Interviewer: This site on a YhcH/YjgK/YiaL family protein from Pseudobutyrivibrio mixes hydrophobic side chains with charges and polar loops. How can a nanobody cover the greasy parts while giving the polar groups partners?

The target sequence: MKTINDIDARIERVSKMLLAGEYEDVPSGILADGTPYRISEYETKDAKDCIIESHRNHIDVQFVISGSEWINLYAGSGLTSVGEYNAEADAEFWQDGIIESRTIMRPGSIMVIKENVPHMGCVQIDGPEKVKKLVCKIEA

The starting nanobody: QVQLQESGGGLVQAGGSLRLSCVASGRISSDALMVWFRQAPGKERKFVAAITGGTITYAESVKGRFTISRDNAKNTVHLQMNSLKPEDTAVYYCHSIDEELSSRYWGKGTQVTVSS

Predicted complex (target, then binder):
Amino acid sequence: MKTINDIDARIERVSKMLLAGEYEDVPSGILADGTPYRISEYETKDAKDCIIESHRNHIDVQFVISGSEWINLYAGSGLTSVGEYNAEADAEFWQDGIIESRTIMRPGSIMVIKENVPHMGCVQIDGPEKVKKLVCKIEA
Amino acid sequence: QVQLQESGGGLVQAGGSLRLSCVASGRISSDALMVWFRQAPGKERKFVAAITGGTITYAESVKGRFTISRDNAKNTVHLQMNSLKPEDTAVYYCHSIDEELSSRYWGKGTQVTVSS
């Protein structure tokens, strides 16, 4: 059984590895501590063309390698489901949410998104921009 | 890169039917989430129907009238729209969310116009 201190320590360790560049530039890989990650590339869009998502059983550590985007975090209420929970991907999708906070992610930025926190990435700042982002998934 | 292309839109009288198709031009996982959204002029895009593998969900406003289906062999998702109403008038967009391939795509949309 994992404790809260074990999870926090893993998040800190992962974050340090990412900031130090200790990952391969591949579409999917594994960090030195066994944490899996994926690297994706996409173009940012108007928020209306993006989708809100959440994860029930894992924590995202998101790390921007290049480009910049808004990430919006949403209240847990006021959401309308889009489809059903996908247990294999540990993902569900939403619309109609109320933004609680937003921040700009730039190269070198890290954001930790806890389980069940609805969030939207890929949101453009000053028009479409190519973003390369690494996401680690840590089981909660 | 995957491109999504919608077709089958058009002008139809209230009570009529249309069948929309969304064809993907590249690899999409069989368990990718495929969604139909619609957008009336000046309004936000709204969820209509979604299919993940064999699991299907509908917006309440279309339940019983619309049917989503998927043909993985043809990389195609369909939306059968029956008993159409003027309030169904919108541009219909296909959207894919593929967590396995870490990819998300929008189609360019197809117009559906329902006259009273």

Designer: All structures and binding effects here are computed predictions, not measurements. Numbering runs sequentially along each chain, without an antibody scheme. The starting nanobody has no reliable placement on the target.

Interviewer: What does L33F+T57V+E100K do, with a change in each binding loop?

Designer: It ranks lower than the start. An aromatic ring in CDR1, a lost hydroxyl in CDR2 and a reversed charge in CDR3 leave the placement uncertain, so contacts cannot explain the result.

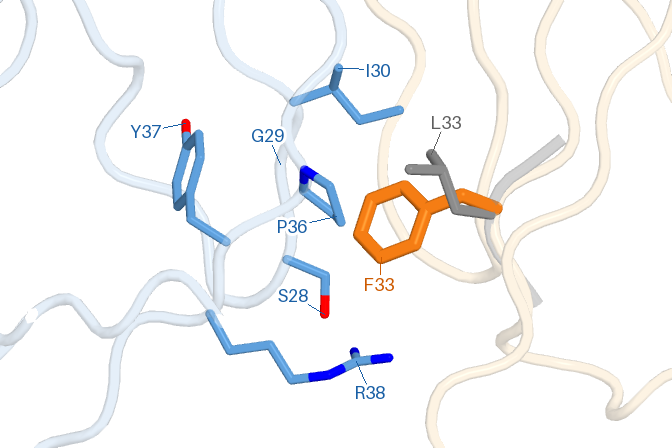
L33F near target P36, Y37 and R38, with the old binder overlaid on the new pose, the old side chain gray, the new orange and target residues blue. Only one of the repeated predictions is pictured each time, with dashes for its possible hydrogen bonds; the text follows the consensus of the predictions, so the two can differ.

Interviewer: And L33I+I97V, again from the start?

Designer: It is predicted to bind worse. Both side chains stay aliphatic, and there is still no dependable interface to interpret. The start remains the best design so far.

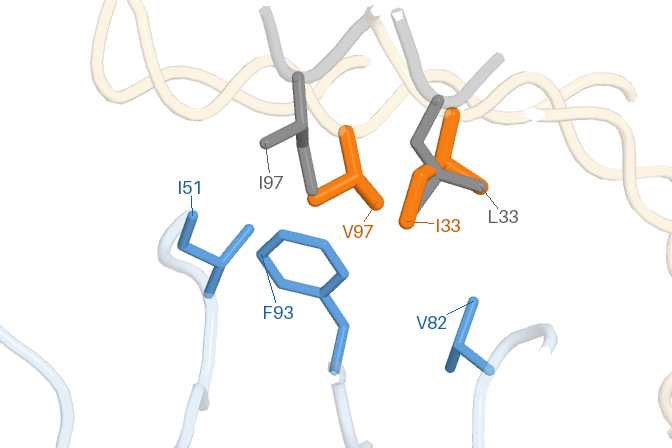
L33I+I97V with target I51, V82 and F93.

Interviewer: How about L33M+V35T+E100P?

Designer: This ranks higher, and all three changes carry forward. A defined pose appears: the binder's flexible M33 rests against target F93, T35 grazes target V82, and the P100 backbone hydrogen-bonds to target R38. Methionine suits aromatic rings and proline may steady CDR3, but this step cannot separate their contributions.

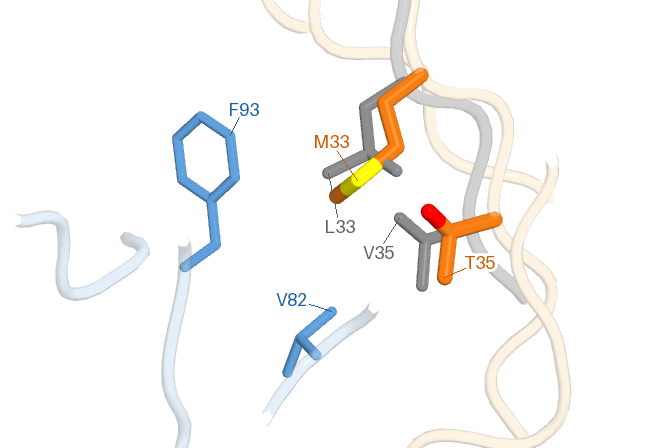
L33M+V35T with target V82 and F93.

Interviewer: What happens with T35V+P100E+S102K?

Designer: The design ranks lower. Binder V35 sits more snugly against target V82, but E100 loses proline's backbone bond to target R38. Whereas S102 only brushes target S40, K102 reaches target Y42 and C122 and forms a salt bridge with target E53. The pose shifts, and no single change can be blamed.

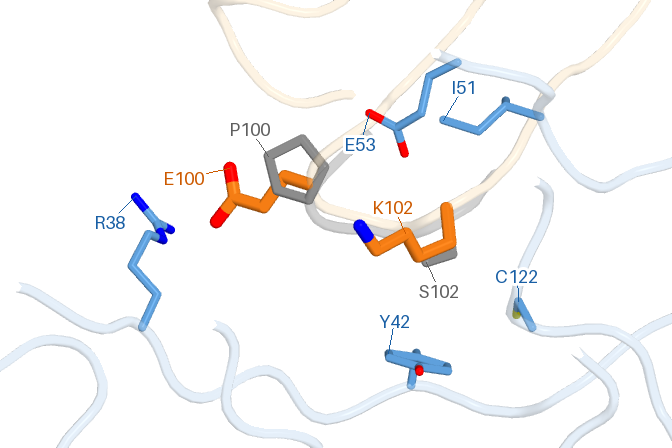
P100E+S102K with target R38, Y42, E53 and C122, the old binder overlaid on the new pose.

Interviewer: And P100Y+R104H?

Designer: It is predicted to bind worse. Tyrosine leans on target R38 in place of the backbone hydrogen bond. Histidine touches target I51 but gives up arginine's salt bridge to target E53. The new packing probably fails to repay those polar interactions.

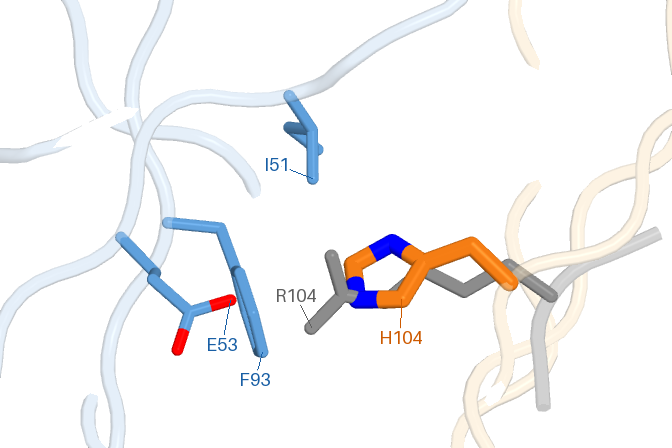
R104H with target I51, E53 and F93.

Interviewer: What about I97A alone?

Designer: It ranks far lower. Binder I97, in CDR3, nestles against target I51 and F93, and with alanine the pose becomes uncertain. A methyl group is probably too small to span that hydrophobic patch.

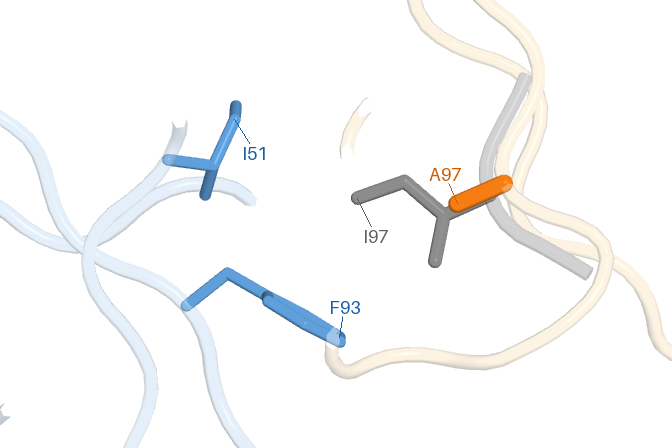
I97A overlaid on the earlier pose, with target I51 and F93.

Interviewer: And M33I?

Designer: That variant is predicted to bind far worse. Methionine's contact with target F93 gives way to an unresolved placement. Isoleucine is also hydrophobic, so methionine's reach and unbranched shape seem to matter.

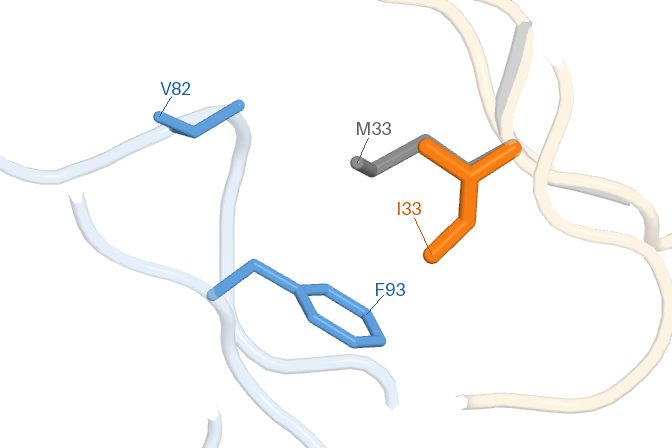
M33I overlaid on the earlier pose, with target V82 and F93.

Interviewer: What does T52W+T55Q do in CDR2?

Designer: It is predicted to bind better, becoming the best design so far. Binder T52 only skims target N86, whereas tryptophan's broad ring covers target N86, A89, A91 and F93. Position 55 trades contact with target E84 for hydrogen bonds to target N86 and the Y85 backbone. Ring and amide plausibly suit this partly greasy, partly polar surface, though neither is tested alone.

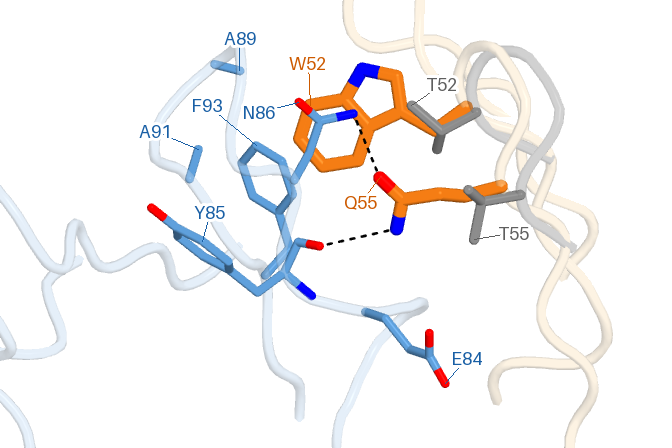
T52W+T55Q with target E84, Y85, N86, A89, A91 and F93.

Interviewer: How does W52Y+L101Y+R104W fare?

Designer: It ranks far lower. Binder L101 has no stable partner, while Y101 lies against target Y42 and its neighbours and hydrogen-bonds to target E53. However, the smaller Y52 loses target A89 and A91, W104 exchanges the E53 salt bridge for contact with target C50 and I51, and binder Q55 loses its hydrogen bonds. Those losses may outweigh the gains.

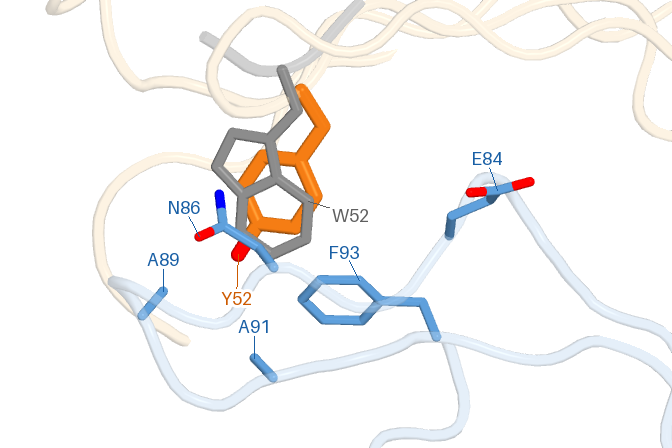
W52Y with target N86, A89, A91 and F93.

Interviewer: And T57V+P100L+R104Y?

Designer: This is predicted to bind far worse. Beforehand, binder T57 lies along target G83 and E84, P100 bonds to target R38, and R104 pairs with target E53. Afterwards the nanobody cannot be placed reliably. Losing arginine is a recurring suspect, but other changes always accompany it.

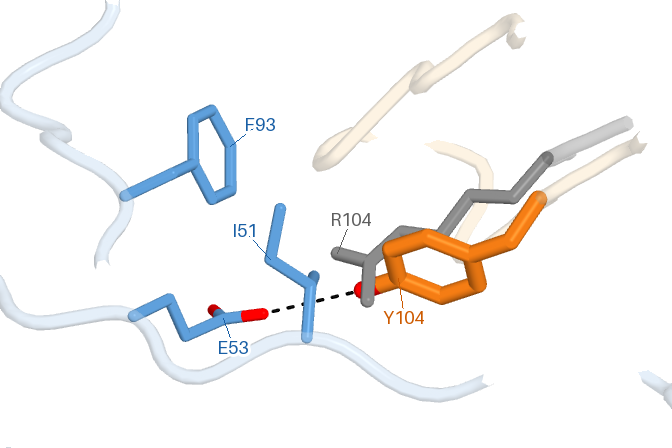
R104Y with target I51, E53 and F93.

Interviewer: What about S102Q by itself?

Designer: It ranks lower. Serine's light touch on target S40 becomes contact with target Y42, I51 and C122, plus a hydrogen bond to E53. Yet the pose shifts, and the binder's framework R45 loses its links to target D49 and Q95. A local gain seems to carry a distant cost.

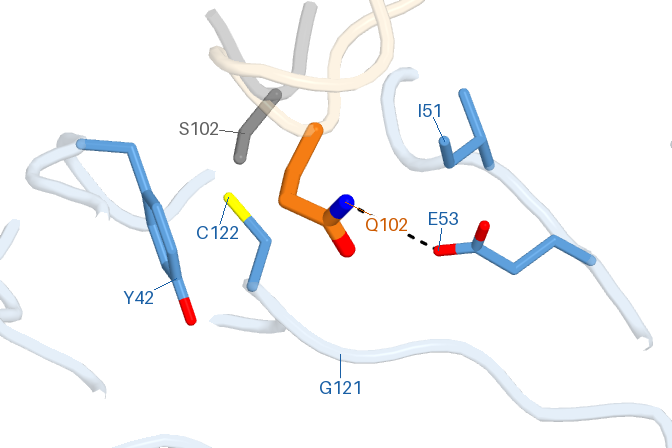
S102Q with target Y42, I51, E53 and C122, the old binder overlaid on the new pose.

Interviewer: And T57D?

Designer: It ranks higher and is kept. Aspartate preserves threonine's contact with target G83 and E84 and adds a hydrogen bond to the E84 backbone, which binder Q55 now bonds to as well. An acid beside a glutamate looks unpromising, but a carboxylate is a good acceptor for a backbone NH, which may explain the gain.

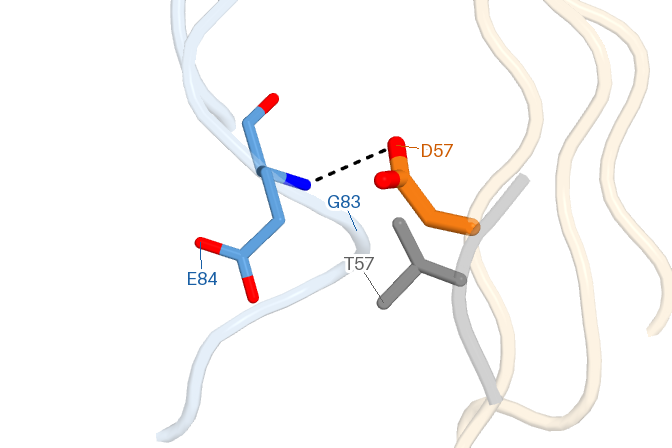
T57D with target G83 and E84.

Interviewer: What does S102K do alone on that design?

Designer: It is predicted to bind worse. Serine now rests against target S40, while lysine reaches target Y42 and C122 and pairs with E53. Again the pose moves and binder R45 loses its partners, while R104 loses its backbone bond to target K45. As with glutamine, the longer side chain seems to displace the nanobody.

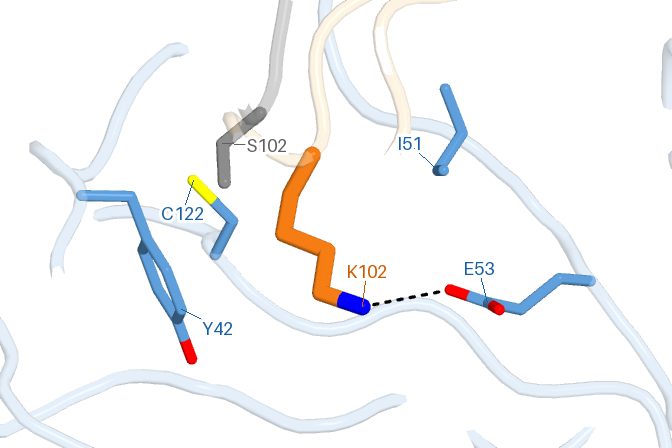
S102K with target Y42, E53 and C122, the old binder overlaid on the new pose.

Interviewer: How about E99R?

Designer: It ranks far lower. Binder E99 makes a backbone hydrogen bond to target R38 but sits near the similarly charged target E53. Arginine meets target F93 and finds a like charge of its own, target K137. The pose shifts, breaking the bonds from binder R45 to target D49 and Q95, and from Q55 to target N86. That probably costs more than relieving the repulsion saves.

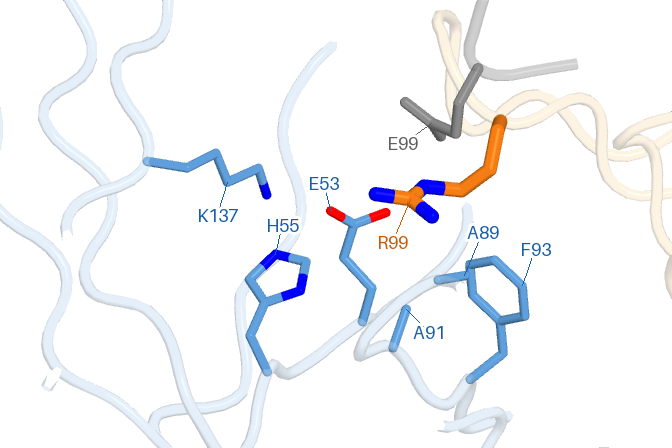
E99R with target E53, F93 and K137.

Interviewer: And P100Q?

Designer: This change is predicted to bind far worse. Proline by now only grazes target R38, and glutamine merely brushes target R38 and S40, so local contacts explain little. The pose moves, costing binder R45 its salt bridge and Q55 its bond to target N86. Proline may serve mainly to shape CDR3.

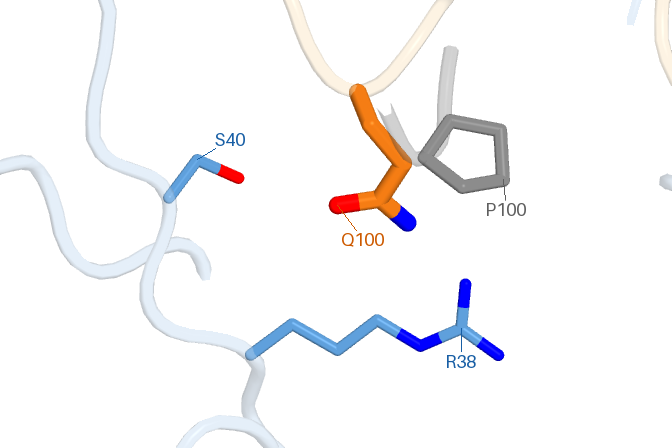
P100Q with target R38 and S40, the old binder overlaid on the new pose.

Interviewer: Which design comes out best overall?

Designer: The one carrying L33M+V35T+T52W+T55Q+T57D+E100P. It ranks far higher than the start, with a confidently predicted interface.

Its sequence: QVQLQESGGGLVQAGGSLRLSCVASGRISSDAMMTWFRQAPGKERKFVAAIWGGQIDYAESVKGRFTISRDNAKNTVHLQMNSLKPEDTAVYYCHSIDEPLSSRYWGKGTQVTVSS

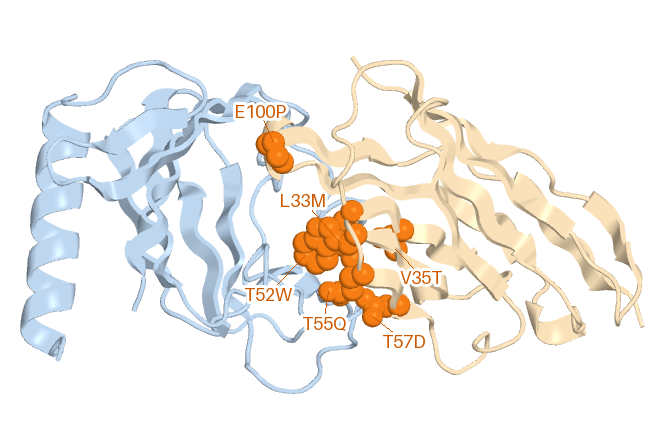
The whole final complex, with the target pale blue, the binder pale orange and side chains that differ from the start as orange spheres.

Interviewer: What does this target want from a binder?

Designer: The predictions favor well-fitted hydrophobic cover for target F93: flexible methionine at binder position 33, isoleucine at 97 and a broad tryptophan ring at 52. Beside these, they favor hydrogen-bonding side chains, binder Q55 and D57, along the target loop from G83 to N86.

Positive binder R45 and R104 pair with target D49 and E53 respectively. Framework aromatics extend the interface, with binder F37 and F47 against target V82 and W106 against target D49.

In CDR3, the predictions favor keeping E99, rigid P100 and small S102. They argue against shrinking 97, isoleucine at 33, arginine at 99 and long side chains at 102, where attractive new contacts come with losses elsewhere.